# Side-chain replacements in a nanobody against a DUF7768 protein

The site on this DUF7768 domain-containing protein from Eubacteriales posed a mixed chemical problem: a binder had to cover nonpolar side chains on a largely helical surface while accommodating the charged residues among them. All structures and binding effects described here were computed, and experiments might show otherwise.

Target sequence: MLIYVAHPYNNEEKNKREVEEIIKTLVTNNPEHTFLSPIHTFGFMYDFVENYAQGINMCFNLLSICDRLILCGDWENSKGCKLEKGFAELRGIPTSIYDGGGIIN

Starting nanobody: QVQLVESGGGLVQAGGSLKVSCAASGRLSDDTNLAWFRQAPGKEREFVSGILPDGFPVYADSVKGRFTISRDNTKNTVSLQMDSLKPEDTAVYYCAARSSSSETRSGRNNFDYWGQGTQVTVSS

The predicted pose of the binder on its target:
Amino acid sequence: MLIYVAHPYNNEEKNKREVEEIIKTLVTNNPEHTFLSPIHTFGFMYDFVENYAQGINMCFNLLSICDRLILCGDWENSKGCKLEKGFAELRGIPTSIYDGGGIIN
Amino acid sequence: QVQLVESGGGLVQAGGSLKVSCAASGRLSDDTNLAWFRQAPGKEREFVSGILPDGFPVYADSVKGRFTISRDNTKNTVSLQMDSLKPEDTAVYYCAARSSSSETRSGRNNFDYWGQGTQVTVSS
């Protein structure tokens, strides 16, 4: 499966490093799946895009081709993560919360 | 309990415009997802448009650029402005709501509430 890994960003390096450790864990435990980080894909454009809608629409285009969404970190307090979650719910993309080790079926 | 009631359906010529509205009979929380689905005869129900709790719109590719969703929390309504209508847009349009999303559960993407639908017919 292709799996979208959502995490708060706010252009903070610590968030980027947290996602890296989470994906290393996920890959170790689920070698048959592919994990995708929008932070690592589009994060360098955080200050470049002219408005928030442009940036989040690029993430939605990416999420739309994924088989699953995983919510990580303090996602409940992140506007971006909540929008990604809402998009997945509307489009019928299965969603789960990262629990620290997760075997994905 | 929440009841959803659609209105504004009707007959329109191709290229025309129509607005459908959905009124909720109870209070929806500010974090409720609202959506429009449609079902044509002999077809499965399909997603048309949704609006996220903060007002961010989502559209199916087939209606993007032609349809505009809006939400009025003071009137407890969601509306879908449908422009440049085509005969293939003919369907029963359903309003749906998913209650609070703070308790995300694995594999659960169901809508909790559905309206009875409103017929939209686009003649060629």

Numbering is sequential along each chain and follows no antibody scheme. Residues belong to the nanobody unless assigned to the target. Each mutant was made from, and compared with, the incumbent, the best design up to that point.

## 1. L52I

With L52I in CDR2, the mutant was predicted to match the incumbent as a binder. Leucine lay against target L83, G86 and L90, whereas isoleucine kept the first two and exchanged the last for target F60. The nonpolar contacts were apparently equivalent, and leucine was retained.

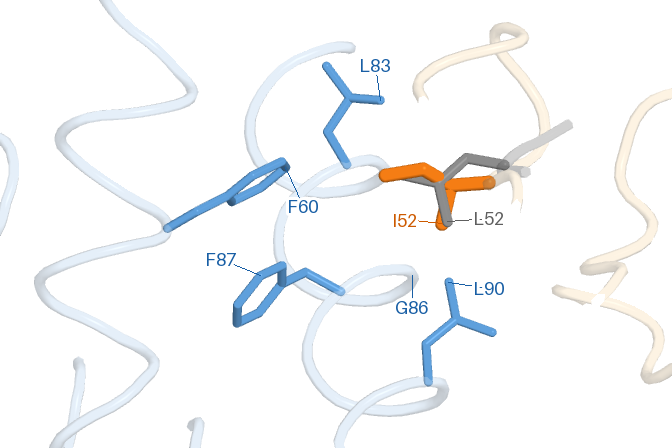
L52I beside target F60, L83, G86, F87 and L90, with the old side chain gray, the new one orange and target residues blue. Dashes in these pictures mark polar contacts in a single prediction; the text goes by what most predictions agree on, which may be fewer bonds.

## 2. G50R and T104E

Relative to the incumbent, G50R with T104E weakened the predicted association. G50 in CDR2 had grazed target L90, and T104 in CDR3 had rested on target T95. Neither new side chain could be placed reliably. Charge near nonpolar surface may have been costly, but either replacement could have been responsible.

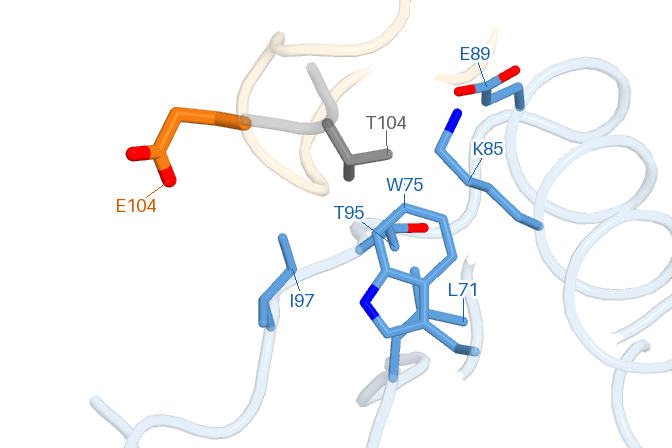
T104E, superimposed on the incumbent's pose, near target L71, W75, K85, E89, T95 and I97.

## 3. A35G and G50D

Of the incumbent and the A35G/G50D mutant, the better predicted binder was the incumbent. A35 in CDR1 and G50 both bordered target L90. No dependable structure emerged, although a carboxylate beside leucine or a cavity left by the lost methyl group could have been unfavorable.

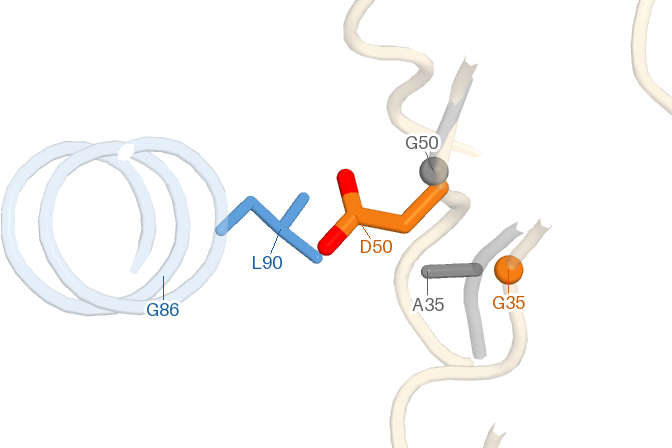
G50D and A35G, superimposed on the incumbent's pose, near target G86 and L90.

## 4. I51W

For binding, I51W in CDR2 was predicted to be about neutral. Isoleucine had only brushed target L90, and the placement of tryptophan was uncertain. This side chain probably contributed little to the interface, and the incumbent stood.

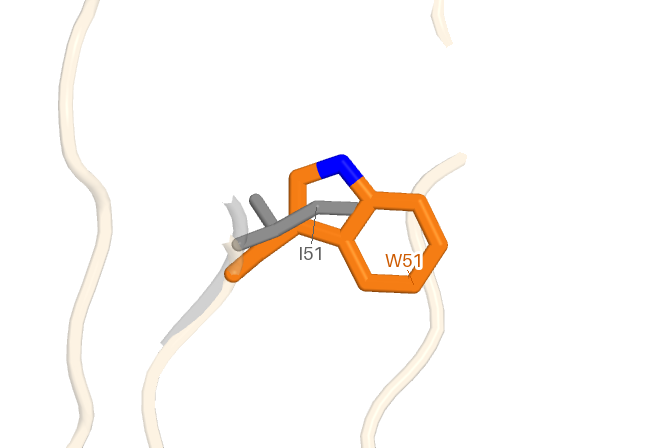
I51W, with no target residue close enough to be drawn.

## 5. G50M and F56L

With G50M and F56L introduced, the incumbent was expected to remain the better binder. F56 in CDR2 had covered target A53, I56, N57 and F60, and the mutant's geometry was unresolved. Methionine may have crowded target L90, or leucine may have filled the aromatic ring's place poorly.

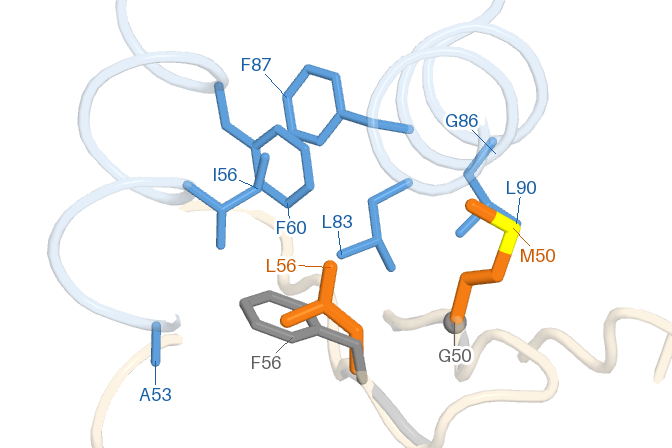
F56L and G50M, superimposed on the incumbent's pose, near target A53, I56, F60, L83 and L90.

## 6. F56M and V58S

Relative to the incumbent, F56M with V58S weakened the modelled association. V58 in CDR2 had contacted target F87 and L90, extending the patch covered by F56. The new contacts were uncertain. A small, polar serine plausibly suited this surface poorly, though its effect was not separated from that of methionine.

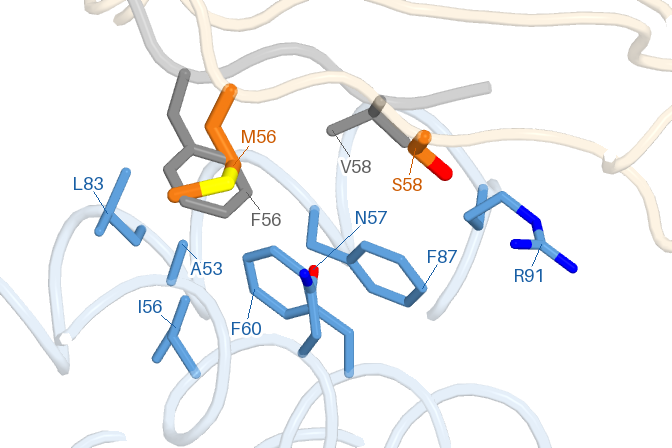
F56M and V58S near target A53, I56, N57, F60, L83, F87 and R91.

## 7. G50L and T104W

Between the incumbent and the G50L/T104W mutant, the prediction favored the incumbent. The replacements added bulk near target L90 and T95, respectively, and neither was reliably positioned. Arginine, aspartate, methionine and leucine at position 50 had now all accompanied losses, suggesting limited room there, although none was tested alone.

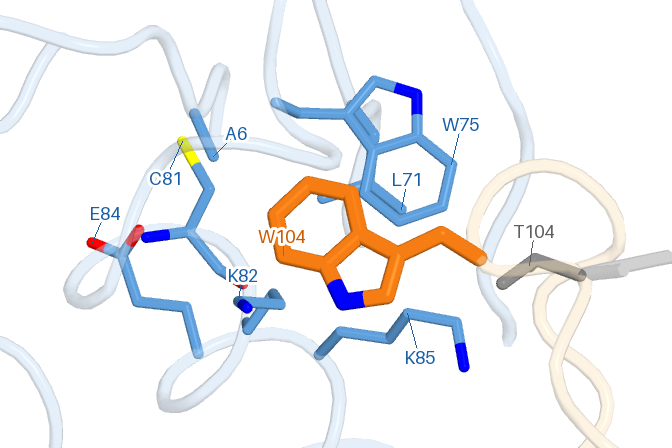
T104W, superimposed on the incumbent's pose, near target A6, L71, W75, C81, K82, E84 and K85.

## 8. L52F and R98H

For binding, L52F with R98H was computed to be detrimental. R98 in CDR3 had formed a salt bridge with target E89, which a shorter, mostly neutral histidine would be unlikely to preserve. Phenylalanine also added bulk near target G86. No trustworthy structure was available to distinguish these explanations.

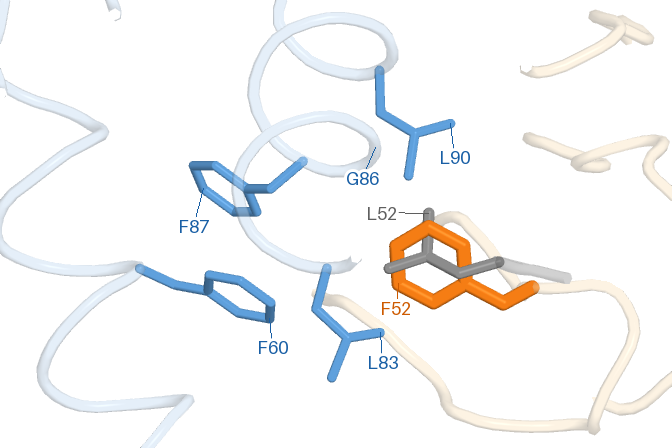
L52F in the double mutant, near target F60, L83, G86, F87 and L90.

## 9. S102K

With S102K in CDR3, the mutant was expected to bind about as well as the incumbent. Serine skimmed target W75, while lysine made only marginal contact with target W75 and E76, forming no salt bridge. The hydrogen bond from N33 to target E89 disappeared without evident net cost. The replacement was not kept.

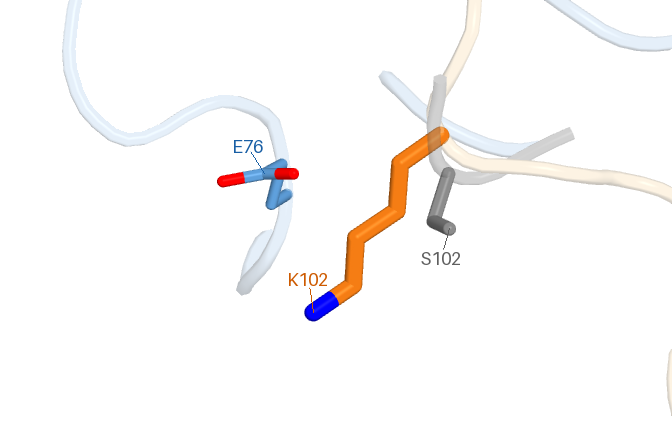
S102K near target E76.

## 10. L52F

Relative to the incumbent, L52F alone weakened the predicted association, so it did not need R98H to do harm. The ring could not be located with confidence. Because isoleucine had been tolerated, the space against target L83, G86 and L90 seemed to suit a medium aliphatic side chain better than a larger aromatic one.

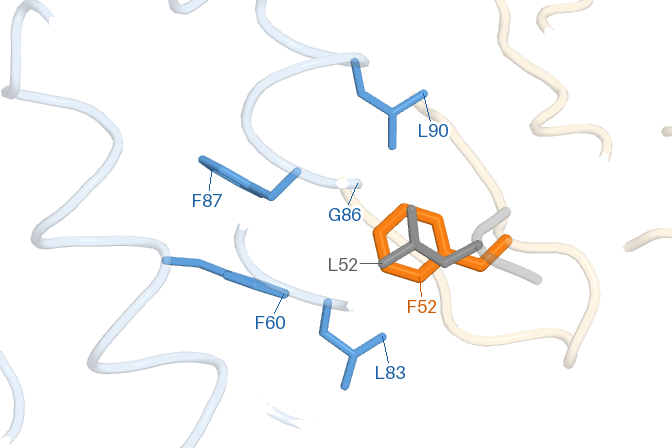
L52F alone, near target F60, L83, G86, F87 and L90.

## 11. T104P

Of the incumbent and the T104P mutant, the better predicted binder was by far the mutant, which became the incumbent. Whereas threonine had rested on target T95, proline nestled against target L71, W75, T95, S96 and I97. Its compact nonpolar ring probably fitted this patch and may also have stiffened CDR3.

Elsewhere, L52 gained contact with target F60 and F87, and D54 formed a salt bridge with target K79, while N33 lost its hydrogen bond to target E89.

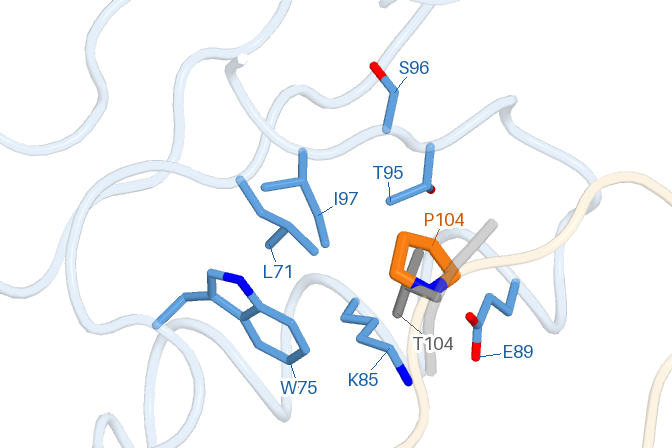
T104P near target L71, W75, K85, E89, T95, S96 and I97.

## 12. D54S and E103F

For binding, D54S with E103F was predicted to be strongly detrimental. D54S removed the CDR2 carboxylate paired with target K79, and E103 in CDR3 had lightly touched target W75, K85 and I97. Losing negative charge near these lysines was a plausible cause, but the mutant's structure was uncertain and neither replacement was isolated.

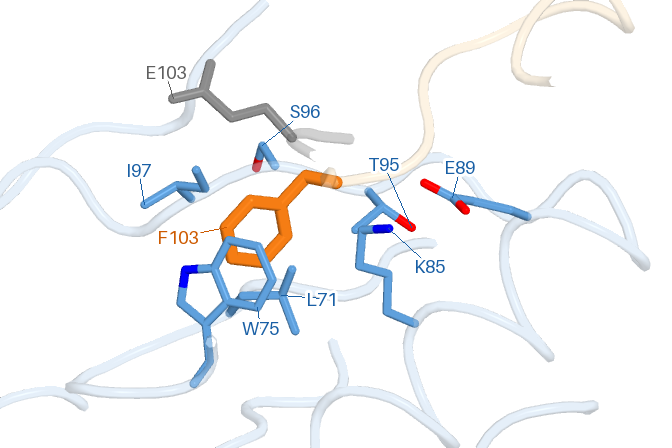
E103F, superimposed on the incumbent's pose, near target L71, W75, K85, E89, T95, S96 and I97.

## 13. F56I and P57T

With F56I and P57T in CDR2, the mutant was predicted to outperform the incumbent, and both replacements were carried forward. Nanobody I56 met target A53, I56, F60 and L83, as phenylalanine had in the incumbent, and position 57 made no persistent contact before or after.

V58 gained target F60, F111 gained target E89, and Y59 formed a backbone hydrogen bond with target R91. Contacts of L52 with target F87 and of V58 with target R91 were lost. The loop may have settled more favorably, but neither replacement could be credited alone.

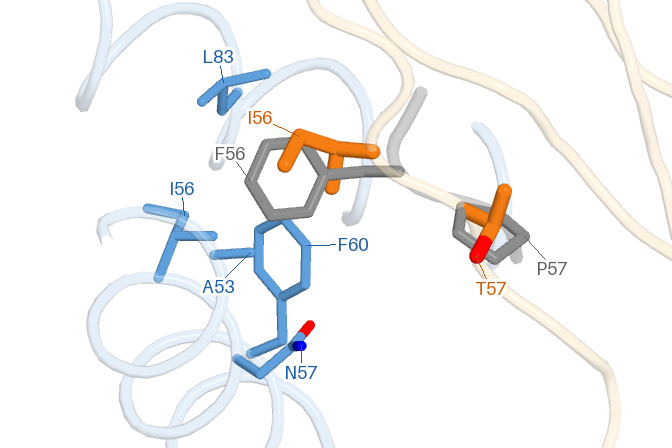
F56I and P57T near target A53, I56, N57, F60 and L83.

## 14. R108N

Relative to the incumbent, R108N in CDR3 left the predicted association essentially unaltered and was not adopted. Neither residue engaged the target consistently. E103 gained contact with target I97 while V58 lost target F60, changes that may have offset each other.

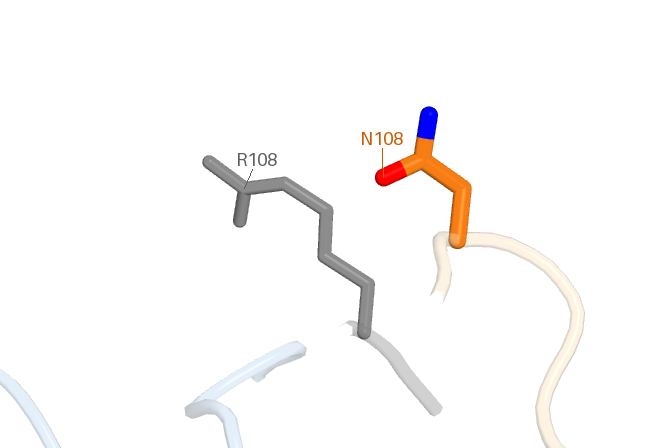
R108N, with the incumbent superimposed on the mutant's pose and no target residue close enough to be drawn.

## 15. R98Y

Between the incumbent and the R98Y mutant, the incumbent was the far better predicted binder. Tyrosine lay against target E89 and L90 and hydrogen-bonded to the backbone of target G86, but gave up the salt bridge to target E89. V58, Y59 and P104 also lost contacts with target F60, R91 and W75, respectively. Arginine's ion pair apparently outweighed any repulsion from nearby target K85.

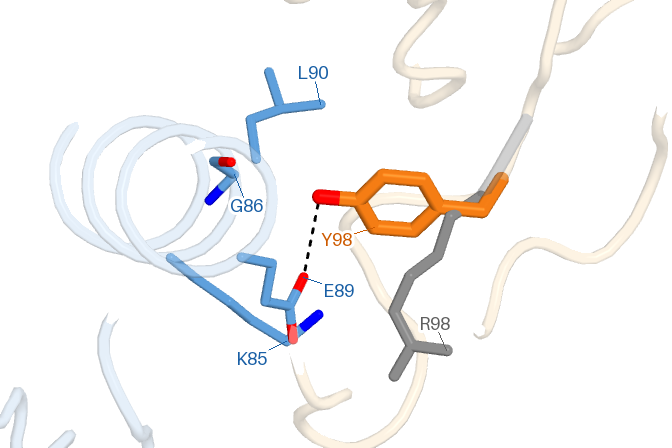
R98Y near target K85, G86, E89 and L90.

## 16. A35T

For binding, A35T was computed to be severely detrimental. Alanine had only just reached target L90, and threonine could not be modelled reliably, so the contacts did not explain the size of the loss. A branched, polar side chain may have disturbed the packing beneath the binding loops.

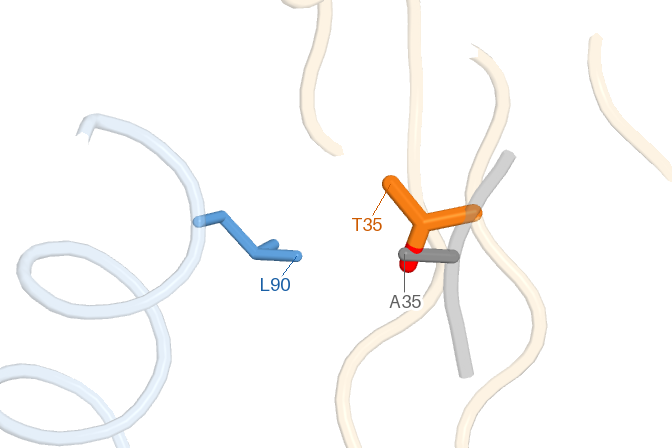
A35T near target L90.

## 17. P53I

With P53I in CDR2, the mutant was expected to bind better than the incumbent, and it was adopted. Proline had grazed target L83, whereas isoleucine lay against target K79, K82 and L83, probably exploiting the lysines' hydrocarbon stems as well as the leucine. P104 lost a contact with target K85.

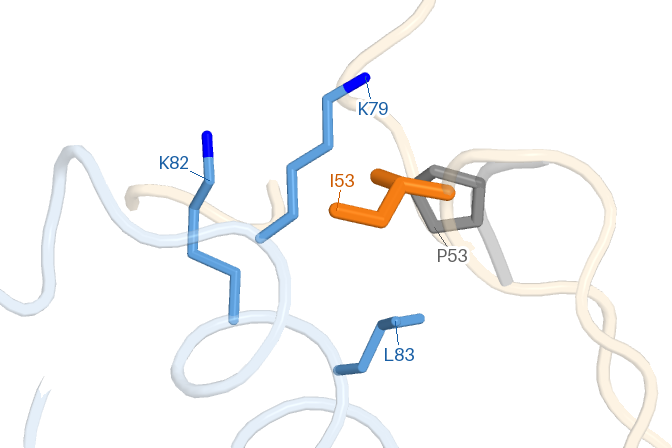
P53I near target K79, K82 and L83.

## Resulting design and target preferences

The best design carried P53I, F56I, P57T and T104P and was predicted to bind far better than the starting nanobody, with a confidently modelled interface.

Final nanobody: QVQLVESGGGLVQAGGSLKVSCAASGRLSDDTNLAWFRQAPGKEREFVSGILIDGITVYADSVKGRFTISRDNTKNTVSLQMDSLKPEDTAVYYCAARSSSSEPRSGRNNFDYWGQGTQVTVSS

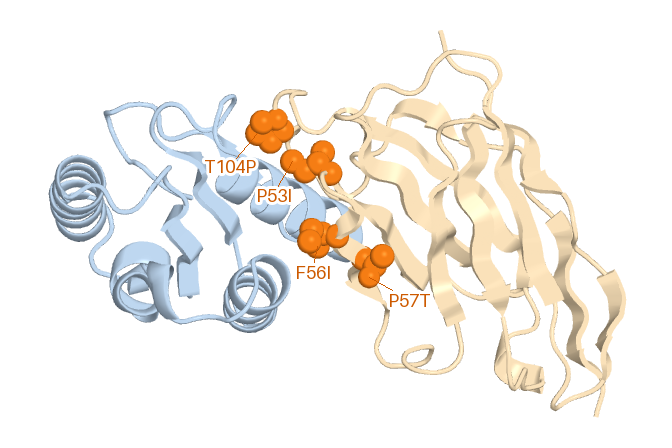
The final complex, with the target pale blue, the nanobody pale orange and side chains differing from the start shown as orange spheres.

The predictions favored aliphatic side chains at nanobody positions 52, 53, 56 and 58 against the helical surface around target F60, L83, F87 and L90, with F47 and F111 also covering target L90. They favored proline at 104, against the patch around target W75 and I97. Complementary charges bordered these nonpolar contacts, D54 pairing with target K79 and R98 with target E89. Backbone hydrogen bonds joined Y59 to target R91, and S100 and S102 to target K85.

The predictions disfavored phenylalanine at 52, tyrosine in place of R98 and threonine in place of A35. On the weaker evidence of paired replacements, they also favored keeping glycine at 50, a nonpolar residue at 58 and the acidic residues at 54 and 103.